The starting design was a nanobody directed at a DUF1857-domain-containing protein from Lecanoromycetidae, and all three of its CDR loops touched the target.

Target sequence, possibly one domain of the protein: MVVLYQSQTYPINPPNASPVLTLAEFWEVMQVKCRKPELFVAPISACEVLEETDKFMKRTVTFREGMGPPGGKVVEDMDIRAPWKVDFRNLDTGAFINNTISQGKDETDLYLTFYFEWPYPKIEEGSEEAKKTSDQLWEQARKTVQHTIDVAREMKGKGELKH

Starting nanobody: QVQLVESGGGLVQVGGSLRLSCVVSGSVPSLRLIGWYRQAPGKRREMVADIYSDGETFYAGSVKGRFTISRDNAKKTSYLQMNNVKPEDTGVYYCRLLQIDEYWGQGTQVTVSS

Predicted complex (target, then binder):
Amino acid sequence: MVVLYQSQTYPINPPNASPVLTLAEFWEVMQVKCRKPELFVAPISACEVLEETDKFMKRTVTFREGMGPPGGKVVEDMDIRAPWKVDFRNLDTGAFINNTISQGKDETDLYLTFYFEWPYPKIEEGSEEAKKTSDQLWEQARKTVQHTIDVAREMKGKGELKH
Amino acid sequence: QVQLVESGGGLVQVGGSLRLSCVVSGSVPSLRLIGWYRQAPGKRREMVADIYSDGETFYAGSVKGRFTISRDNAKKTSYLQMNNVKPEDTGVYYCRLLQIDEYWGQGTQVTVSS
């Protein structure tokens, strides 16, 4: 058995970013992602929010055929700490995901990090399968962080955000 | 206010073809994800096809190769081309628009007769 880890960080406002995203605006996008992940993650076809407070959400995520776990659905408990982070816990598998916004030198020097813990009870640590799976997960993590930022910038540019 | 109106449903023979249309009216900032769903009697509503603003499409396995989703952004319209229909394709077909908000149409009945 192995647990595979990934952590990927990208700037929210790289040089020449247009429009520039504020913390409040990007956090608004992250809240949309919590409720409607299919707008950000193409393998996801639907999401149902089961419980919600300002600091907690439980949701069911439905995956497209052939793109998700067996059974095609995942239930996640989410801890929300506005405007900085969301944690996602899969109650069945023990998978853990964190999305964190961090601030550098000034108010718009912002970064998005996704951190993942993926348990694979049937994959042996140090195996060729573990290495291959880890490489695939790194590529997926890289794409997902960047895509989330790209969607957020597009939403602002099209006047979709409330801020 | 935003409205989604489906049309083109009706009776179709097994193996035949039908084209559904969904027109989005009202003011929306974008048409990010347009989807077609269906619900047969006694069953849950299920995804049939999705199309994103960049043209990427996804299909339920049961319709892949037979159905084609498309969109015309200028007309704010999505189409579902249903070819080689089967009895299990019978149901009410709903259009869904997902962006920051979610909108559904009222549905159009498709009945496949043998």

Residues are numbered sequentially along each chain, without an antibody numbering scheme. All structures and binding outcomes here were computed, and none was checked by experiment.

In CDR1, R32 formed salt bridges with the target's E154 and E160. In CDR2, D50, Y52 and F58 gathered around the target's R64. In CDR3, R96 paired with the target's E38, while L98 and I100 lay against a patch that included V32, K36 and L39. Each candidate carried mutations in the nanobody and was compared with the reference, the best design up to that point.

## Candidate 1: F58I

F58I made the modelled interaction much weaker. The CDR2 phenylalanine had rested against the target's loop residues A42, R64 and M67, whereas the isoleucine variant could not be placed with confidence. A flat ring probably covered the arginine and methionine better than a short, branched chain could.

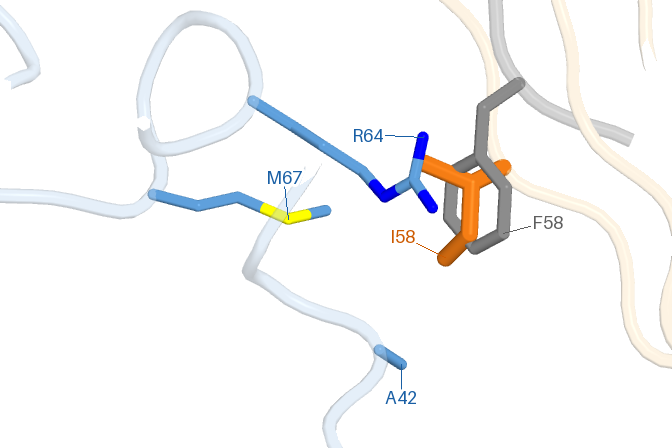
F58I beside A42, R64 and M67, with the old side chain gray, the new one orange and target residues blue. The close-ups each come from a single predicted structure, whose polar contacts are dashed; the text follows the consensus of the predictions, so the two can differ.

## Candidate 2: S53E and L98R

With S53E and L98R, the modelled interaction became much stronger. In CDR2, S53 had made no consistent contact, but E53 formed a salt bridge with the target's K158, despite the nearby negative charge of E154.

In CDR3, L98 had touched the target's K36, E38 and L39. R98 instead took over R96's salt bridge to E38 and hydrogen-bonded to the S45 backbone. Either mutation could have driven the gain, and both entered the new reference.

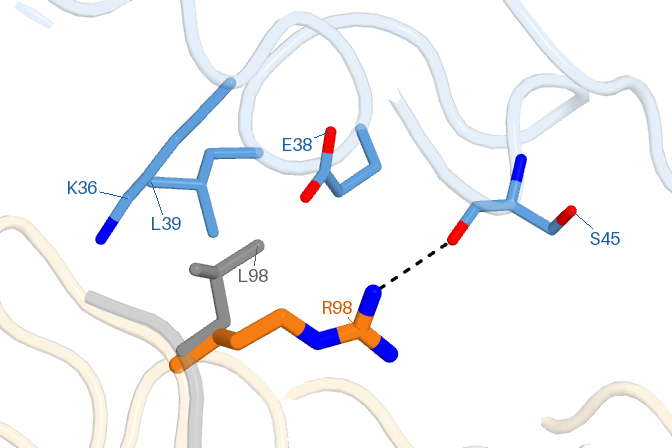
L98R with the target's K36, E38, L39 and S45.

## Candidate 3: I100W

I100W sharply weakened the modelled interaction. The CDR3 isoleucine had nestled among the target's V32, M155, E160 and L161, its backbone hydrogen-bonded to K36. Tryptophan yielded no reliable pose, plausibly because its double ring was too large for that space.

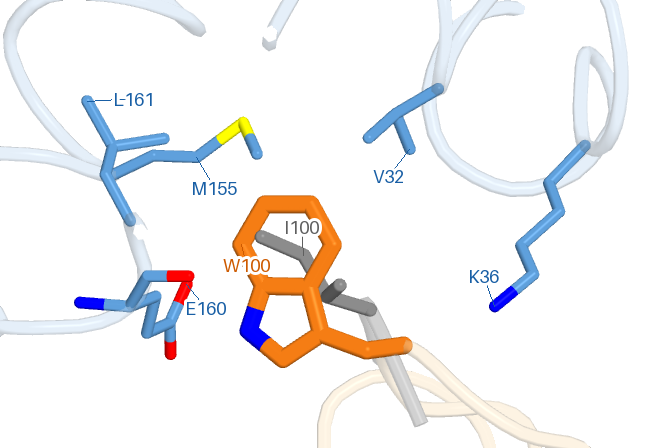
I100W amid the target's V32, K36, M155, E160 and L161.

## Candidate 4: I100V

The modelled interaction grew stronger with I100V, which was carried into the reference. Valine gave up the target's L161 but kept V32, M155, E160 and the backbone bond to K36. Together with the tryptophan result, this suggested a snug site suited to a small hydrophobic side chain.

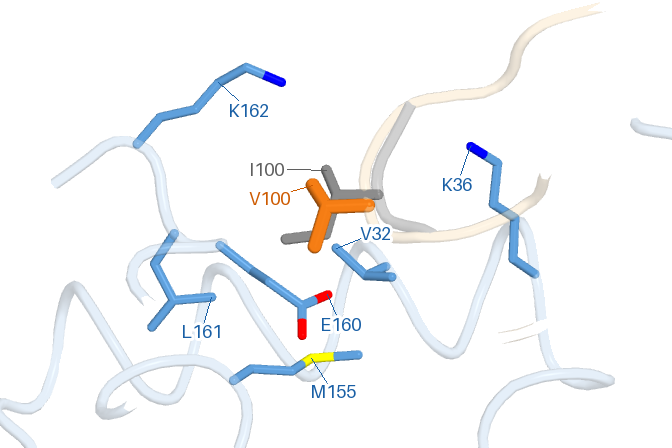
I100V with the target's V32, K36, M155, E160 and L161.

## Candidate 5: R32H and E53D

Combining R32H with E53D left the modelled interaction far weaker, with no dependable pose. R32 had lain along the target's L39 and M155 and paired with E154 and E160, while E53 had paired with K158. Histidine is shorter than arginine and mostly neutral, and aspartate has less reach than glutamate, so either could have broken a charge pair.

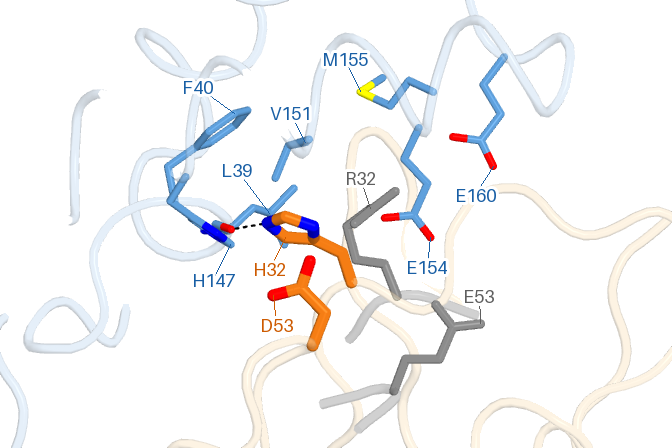
R32H and E53D near the target's L39, E154, M155 and E160.

## Candidate 6: R98V and Q99N

R98V and Q99N together strengthened the modelled interaction. V98 settled against the target's K36 and L39, and R96 picked up the E38 salt bridge and S45 backbone bond that R98 had held. One arginine apparently sufficed there, freeing position 98 for hydrophobic contact.

N99, like the glutamine before it, only grazed the target's K36, L39 and E160, and V100 lost its backbone bond to K36. The two mutations were not tested separately, and both joined the reference.

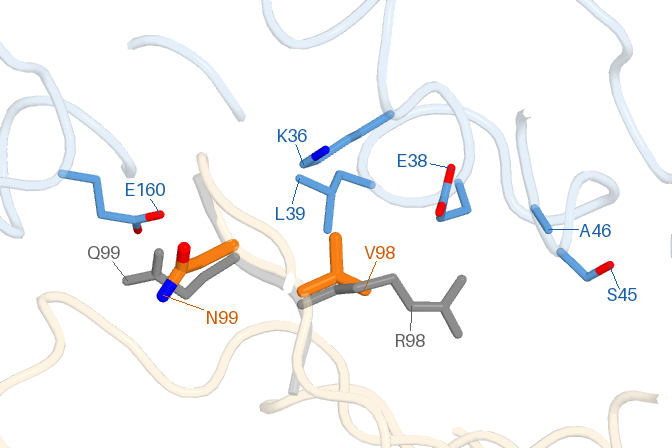
R98V and Q99N near the target's K36, E38, L39, S45 and E160.

## Candidate 7: P29N and D101V

A much weaker modelled interaction followed P29N and D101V. In CDR1, proline's contact with the target's E160 gave way to a hydrogen bond from asparagine to the G159 backbone, and V100 also lost touch with E160. In CDR3, D101 had brushed the target's K36 and K162, while valine brushed only K36. Losing proline's rigidity or an acid near two lysines may have outweighed the new bond.

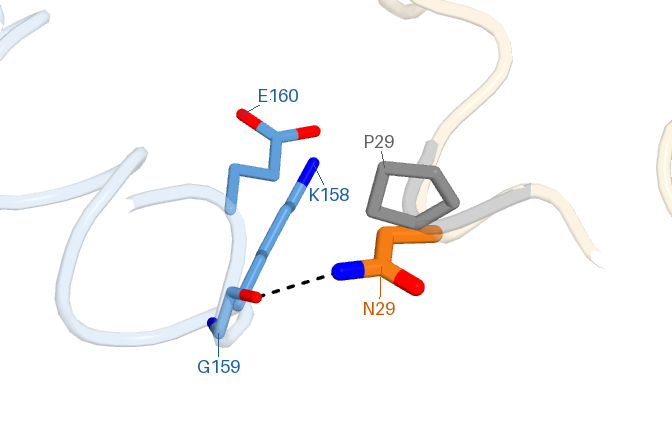
P29N beside the target's K158, G159 and E160.

## Candidate 8: D50E and V98S

D50E paired with V98S weakened the modelled interaction substantially. E50 kept the salt bridge to the target's R64 but lost aspartate's close packing against it. S98 traded valine's contact with the target's K36 and L39 for a hydrogen bond to K36, and R96 let go of S45. New backbone bonds from N99 and D101 to K36 apparently could not make up for these losses.

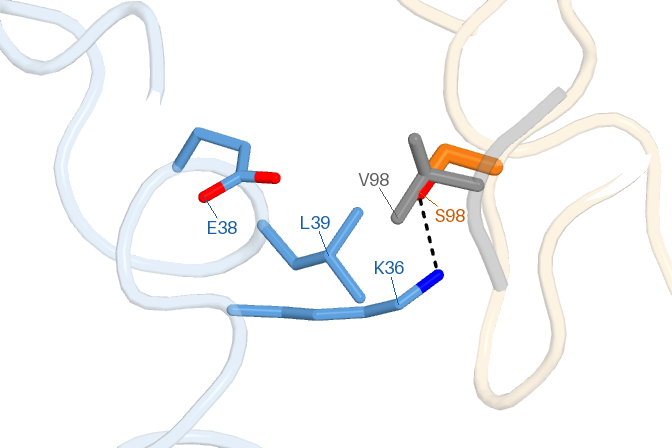
V98S with the target's K36, E38 and L39.

## Candidate 9: N99M and D101Q

The modelled interaction was essentially unchanged by N99M and D101Q, so the reference stayed. Methionine leaned on the target's E160, which asparagine had only skimmed, and Q101 kept a faint contact with K36 but none with K162. Both positions seemed peripheral, and the charge on D101 appeared dispensable, at least in this pairing.

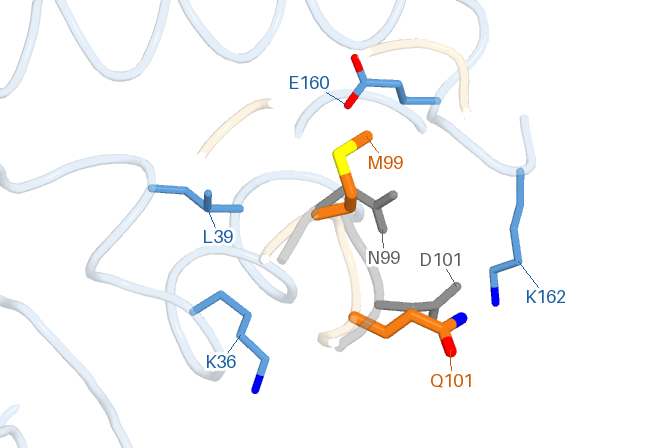
N99M and D101Q near the target's K36, L39, E160 and K162.

## Candidate 10: F58Y and V98L

F58Y with V98L gave a weaker modelled interaction. Tyrosine added the target's A42 to the R64 and M67 contacts of phenylalanine, and leucine added E38 to valine's K36 and L39. V100 regained its backbone bond to K36, but R96 lost its bond to S45 and L33 came away from L39. The larger side chains may have gained contacts at their neighbors' expense.

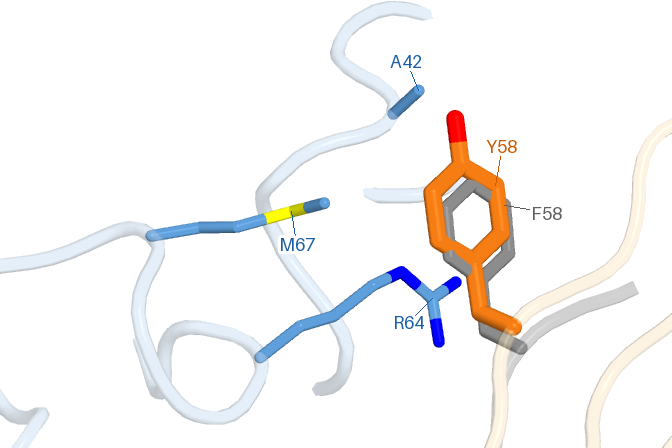
F58Y against the target's A42, R64 and M67.

## Candidate 11: V98L and D101Y

When V98L was combined with D101Y, the modelled interaction became far weaker. Leucine again reached the target's E38 as well as K36 and L39, and R96 again lost S45, although V100 gained backbone bonds to K36 and E160. Y101 merely brushed K36, without aspartate's slight contact with K162. These shifts did not readily explain so large a drop.

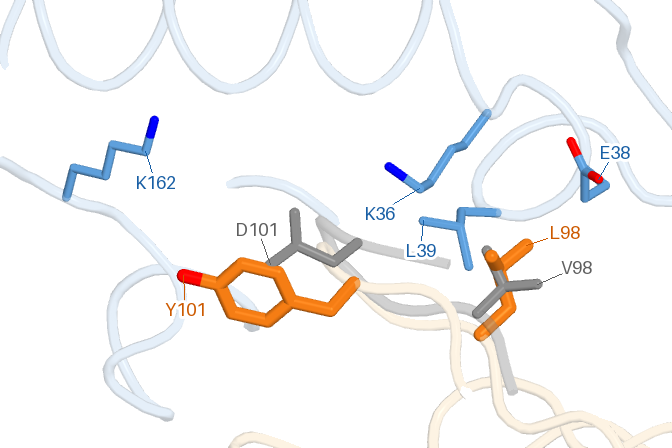
V98L and D101Y with the target's K36, E38, L39 and K162.

## Candidate 12: L33I and V98L

L33I and V98L made for a markedly weaker modelled interaction. In CDR1, I33 touched the target's E38 and L39 just as leucine had, and L98 once more extended to E38. This time R96 lost both its E38 salt bridge and its S45 bond. The S45 bond had vanished in every candidate carrying V98L, hinting that leucine crowded R96, though that mutation was never tested alone.

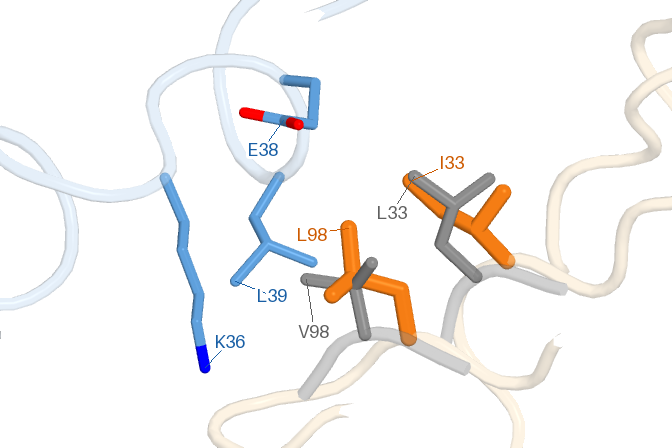
L33I and V98L beside the target's K36, E38 and L39.

## Candidate 13: L33E

On its own, L33E weakened the modelled interaction greatly and left the pose uncertain. Leucine had sat against the target's helical E38 and L39. Glutamate probably both removed hydrophobic contact with L39 and brought a repelling charge next to E38.

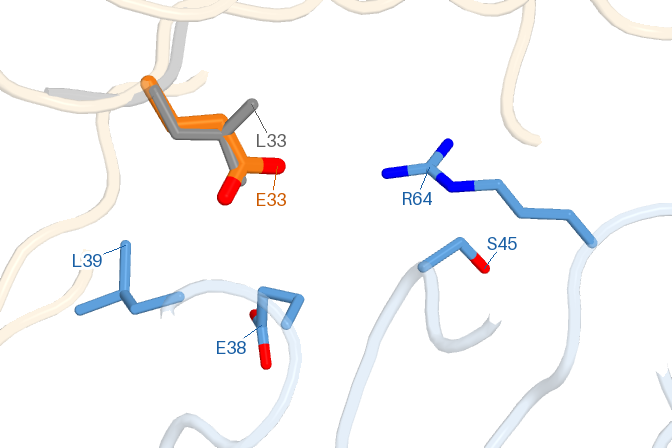
L33E laid onto the earlier design's pose, with the target's E38, L39, S45 and R64.

## Candidate 14: D50H and N99D

The modelled interaction was far weaker with D50H and N99D, and no trustworthy pose emerged. Histidine could not supply the negative charge with which D50 had held the target's R64. Aspartate at 99 added an acid where asparagine had lightly touched the target's E160. The lost salt bridge seemed the likelier cause, but the pair did not settle it.

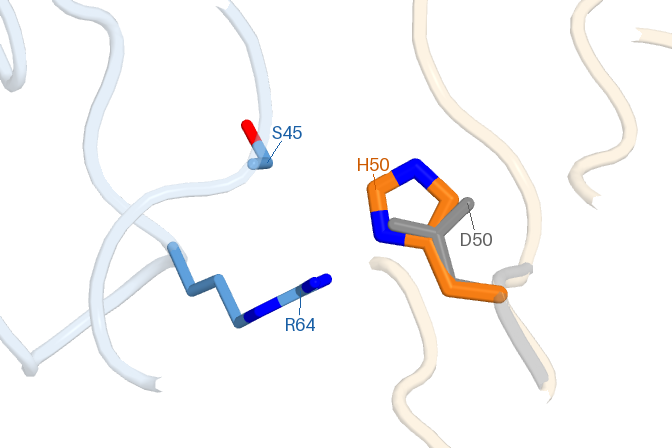
D50H laid onto the earlier design's pose, with the target's S45 and R64.

## Candidate 15: Y52S and N99P

Y52S and N99P produced a much weaker modelled interaction, without a credible pose. Y52 had hydrogen-bonded to both the target's R64 and the backbone of E38, a span that serine was probably too short to make. N99 had contributed little direct contact, but proline could have distorted CDR3 between V98 and V100.

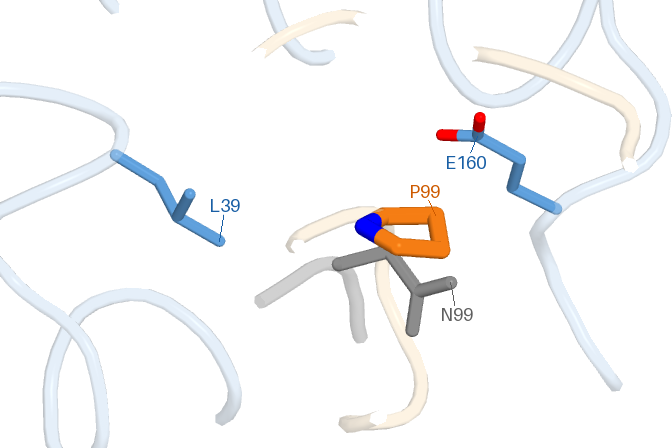
N99P near the target's L39 and E160.

## Candidate 16: N99S

N99S left the modelled interaction about where it was and was not kept. Serine still skimmed the target's L39 and E160 but no longer K36, and V100 lost contact with E160. Position 99 seemed to ask little of its side chain.

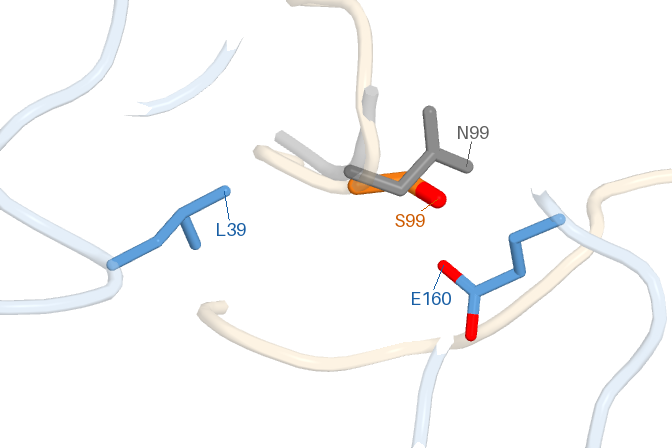
N99S near the target's L39 and E160.

## Candidate 17: L33F and F58W

Introducing L33F and F58W weakened the modelled interaction considerably. F33 stayed on the target's E38 but lost leucine's contact with L39. W58 retained the target's R64 and M67 and added A42. As with tyrosine, the larger ring came without an overall gain, though the cost could have arisen at either position.

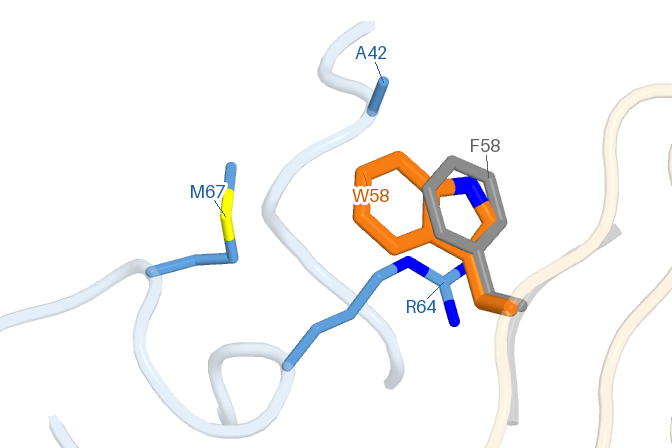
F58W against the target's A42, R64 and M67.

## Candidate 18: R32W and E102Y

With R32W and E102Y, the modelled interaction was much weaker and the nanobody could not be positioned reliably. Tryptophan might have covered the target's L39 and M155, but could not reproduce arginine's salt bridges to E154 and E160. E102 in CDR3 had only grazed the target's K36, making R32W the more likely, though unproven, cause.

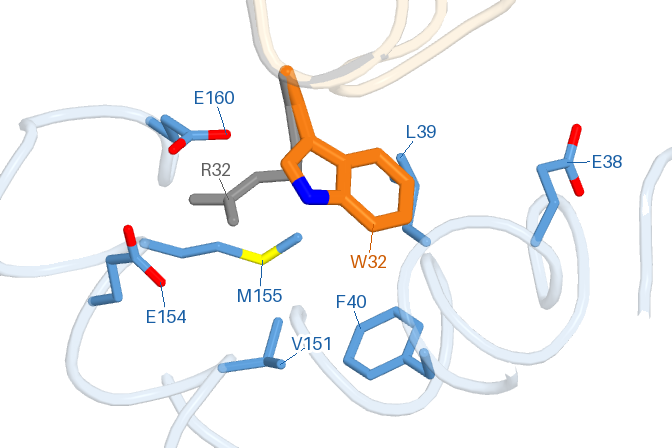
R32W laid onto the earlier design's pose, with the target's L39, E154, M155 and E160.

## The best design and the target's preferences

Candidate 6 was the best overall, differing from the start by S53E, L98V, Q99N and I100V. Its modelled interaction was far stronger than the starting design's, and its interface was predicted with confidence.

Final nanobody: QVQLVESGGGLVQVGGSLRLSCVVSGSVPSLRLIGWYRQAPGKRREMVADIYEDGETFYAGSVKGRFTISRDNAKKTSYLQMNNVKPEDTGVYYCRLVNVDEYWGQGTQVTVSS

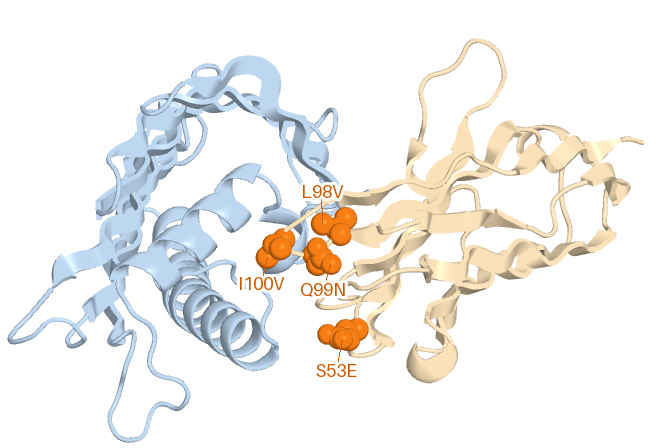
The final complex, with the target pale blue, the nanobody pale orange and side chains that differ from the start as orange spheres.

The predictions favored long or well-placed charged partners around the site: R32 for the target's E154 and E160, D50 for R64, E53 for K158, and R96 for E38 and the S45 backbone. Y52 linked R64 to the E38 backbone, and P29 and S30 met E160. Much of this evidence came from paired mutations, so individual contributions remained uncertain.

The favored hydrophobic residues were closely sized: phenylalanine at 58 on the target's R64 and M67, leucine at 33 on E38 and L39, valine at 98 on K36 and L39, and valine at 100 on V32 and E160. Position 99 tolerated serine, and methionine when paired with glutamine at 101.

The predictions argued most directly against tryptophan at 100, an acid at 33 and isoleucine at 58. They also discouraged removing or shortening the charged partners, or enlarging side chains simply to add contacts, especially where R96 lost its hold on the target.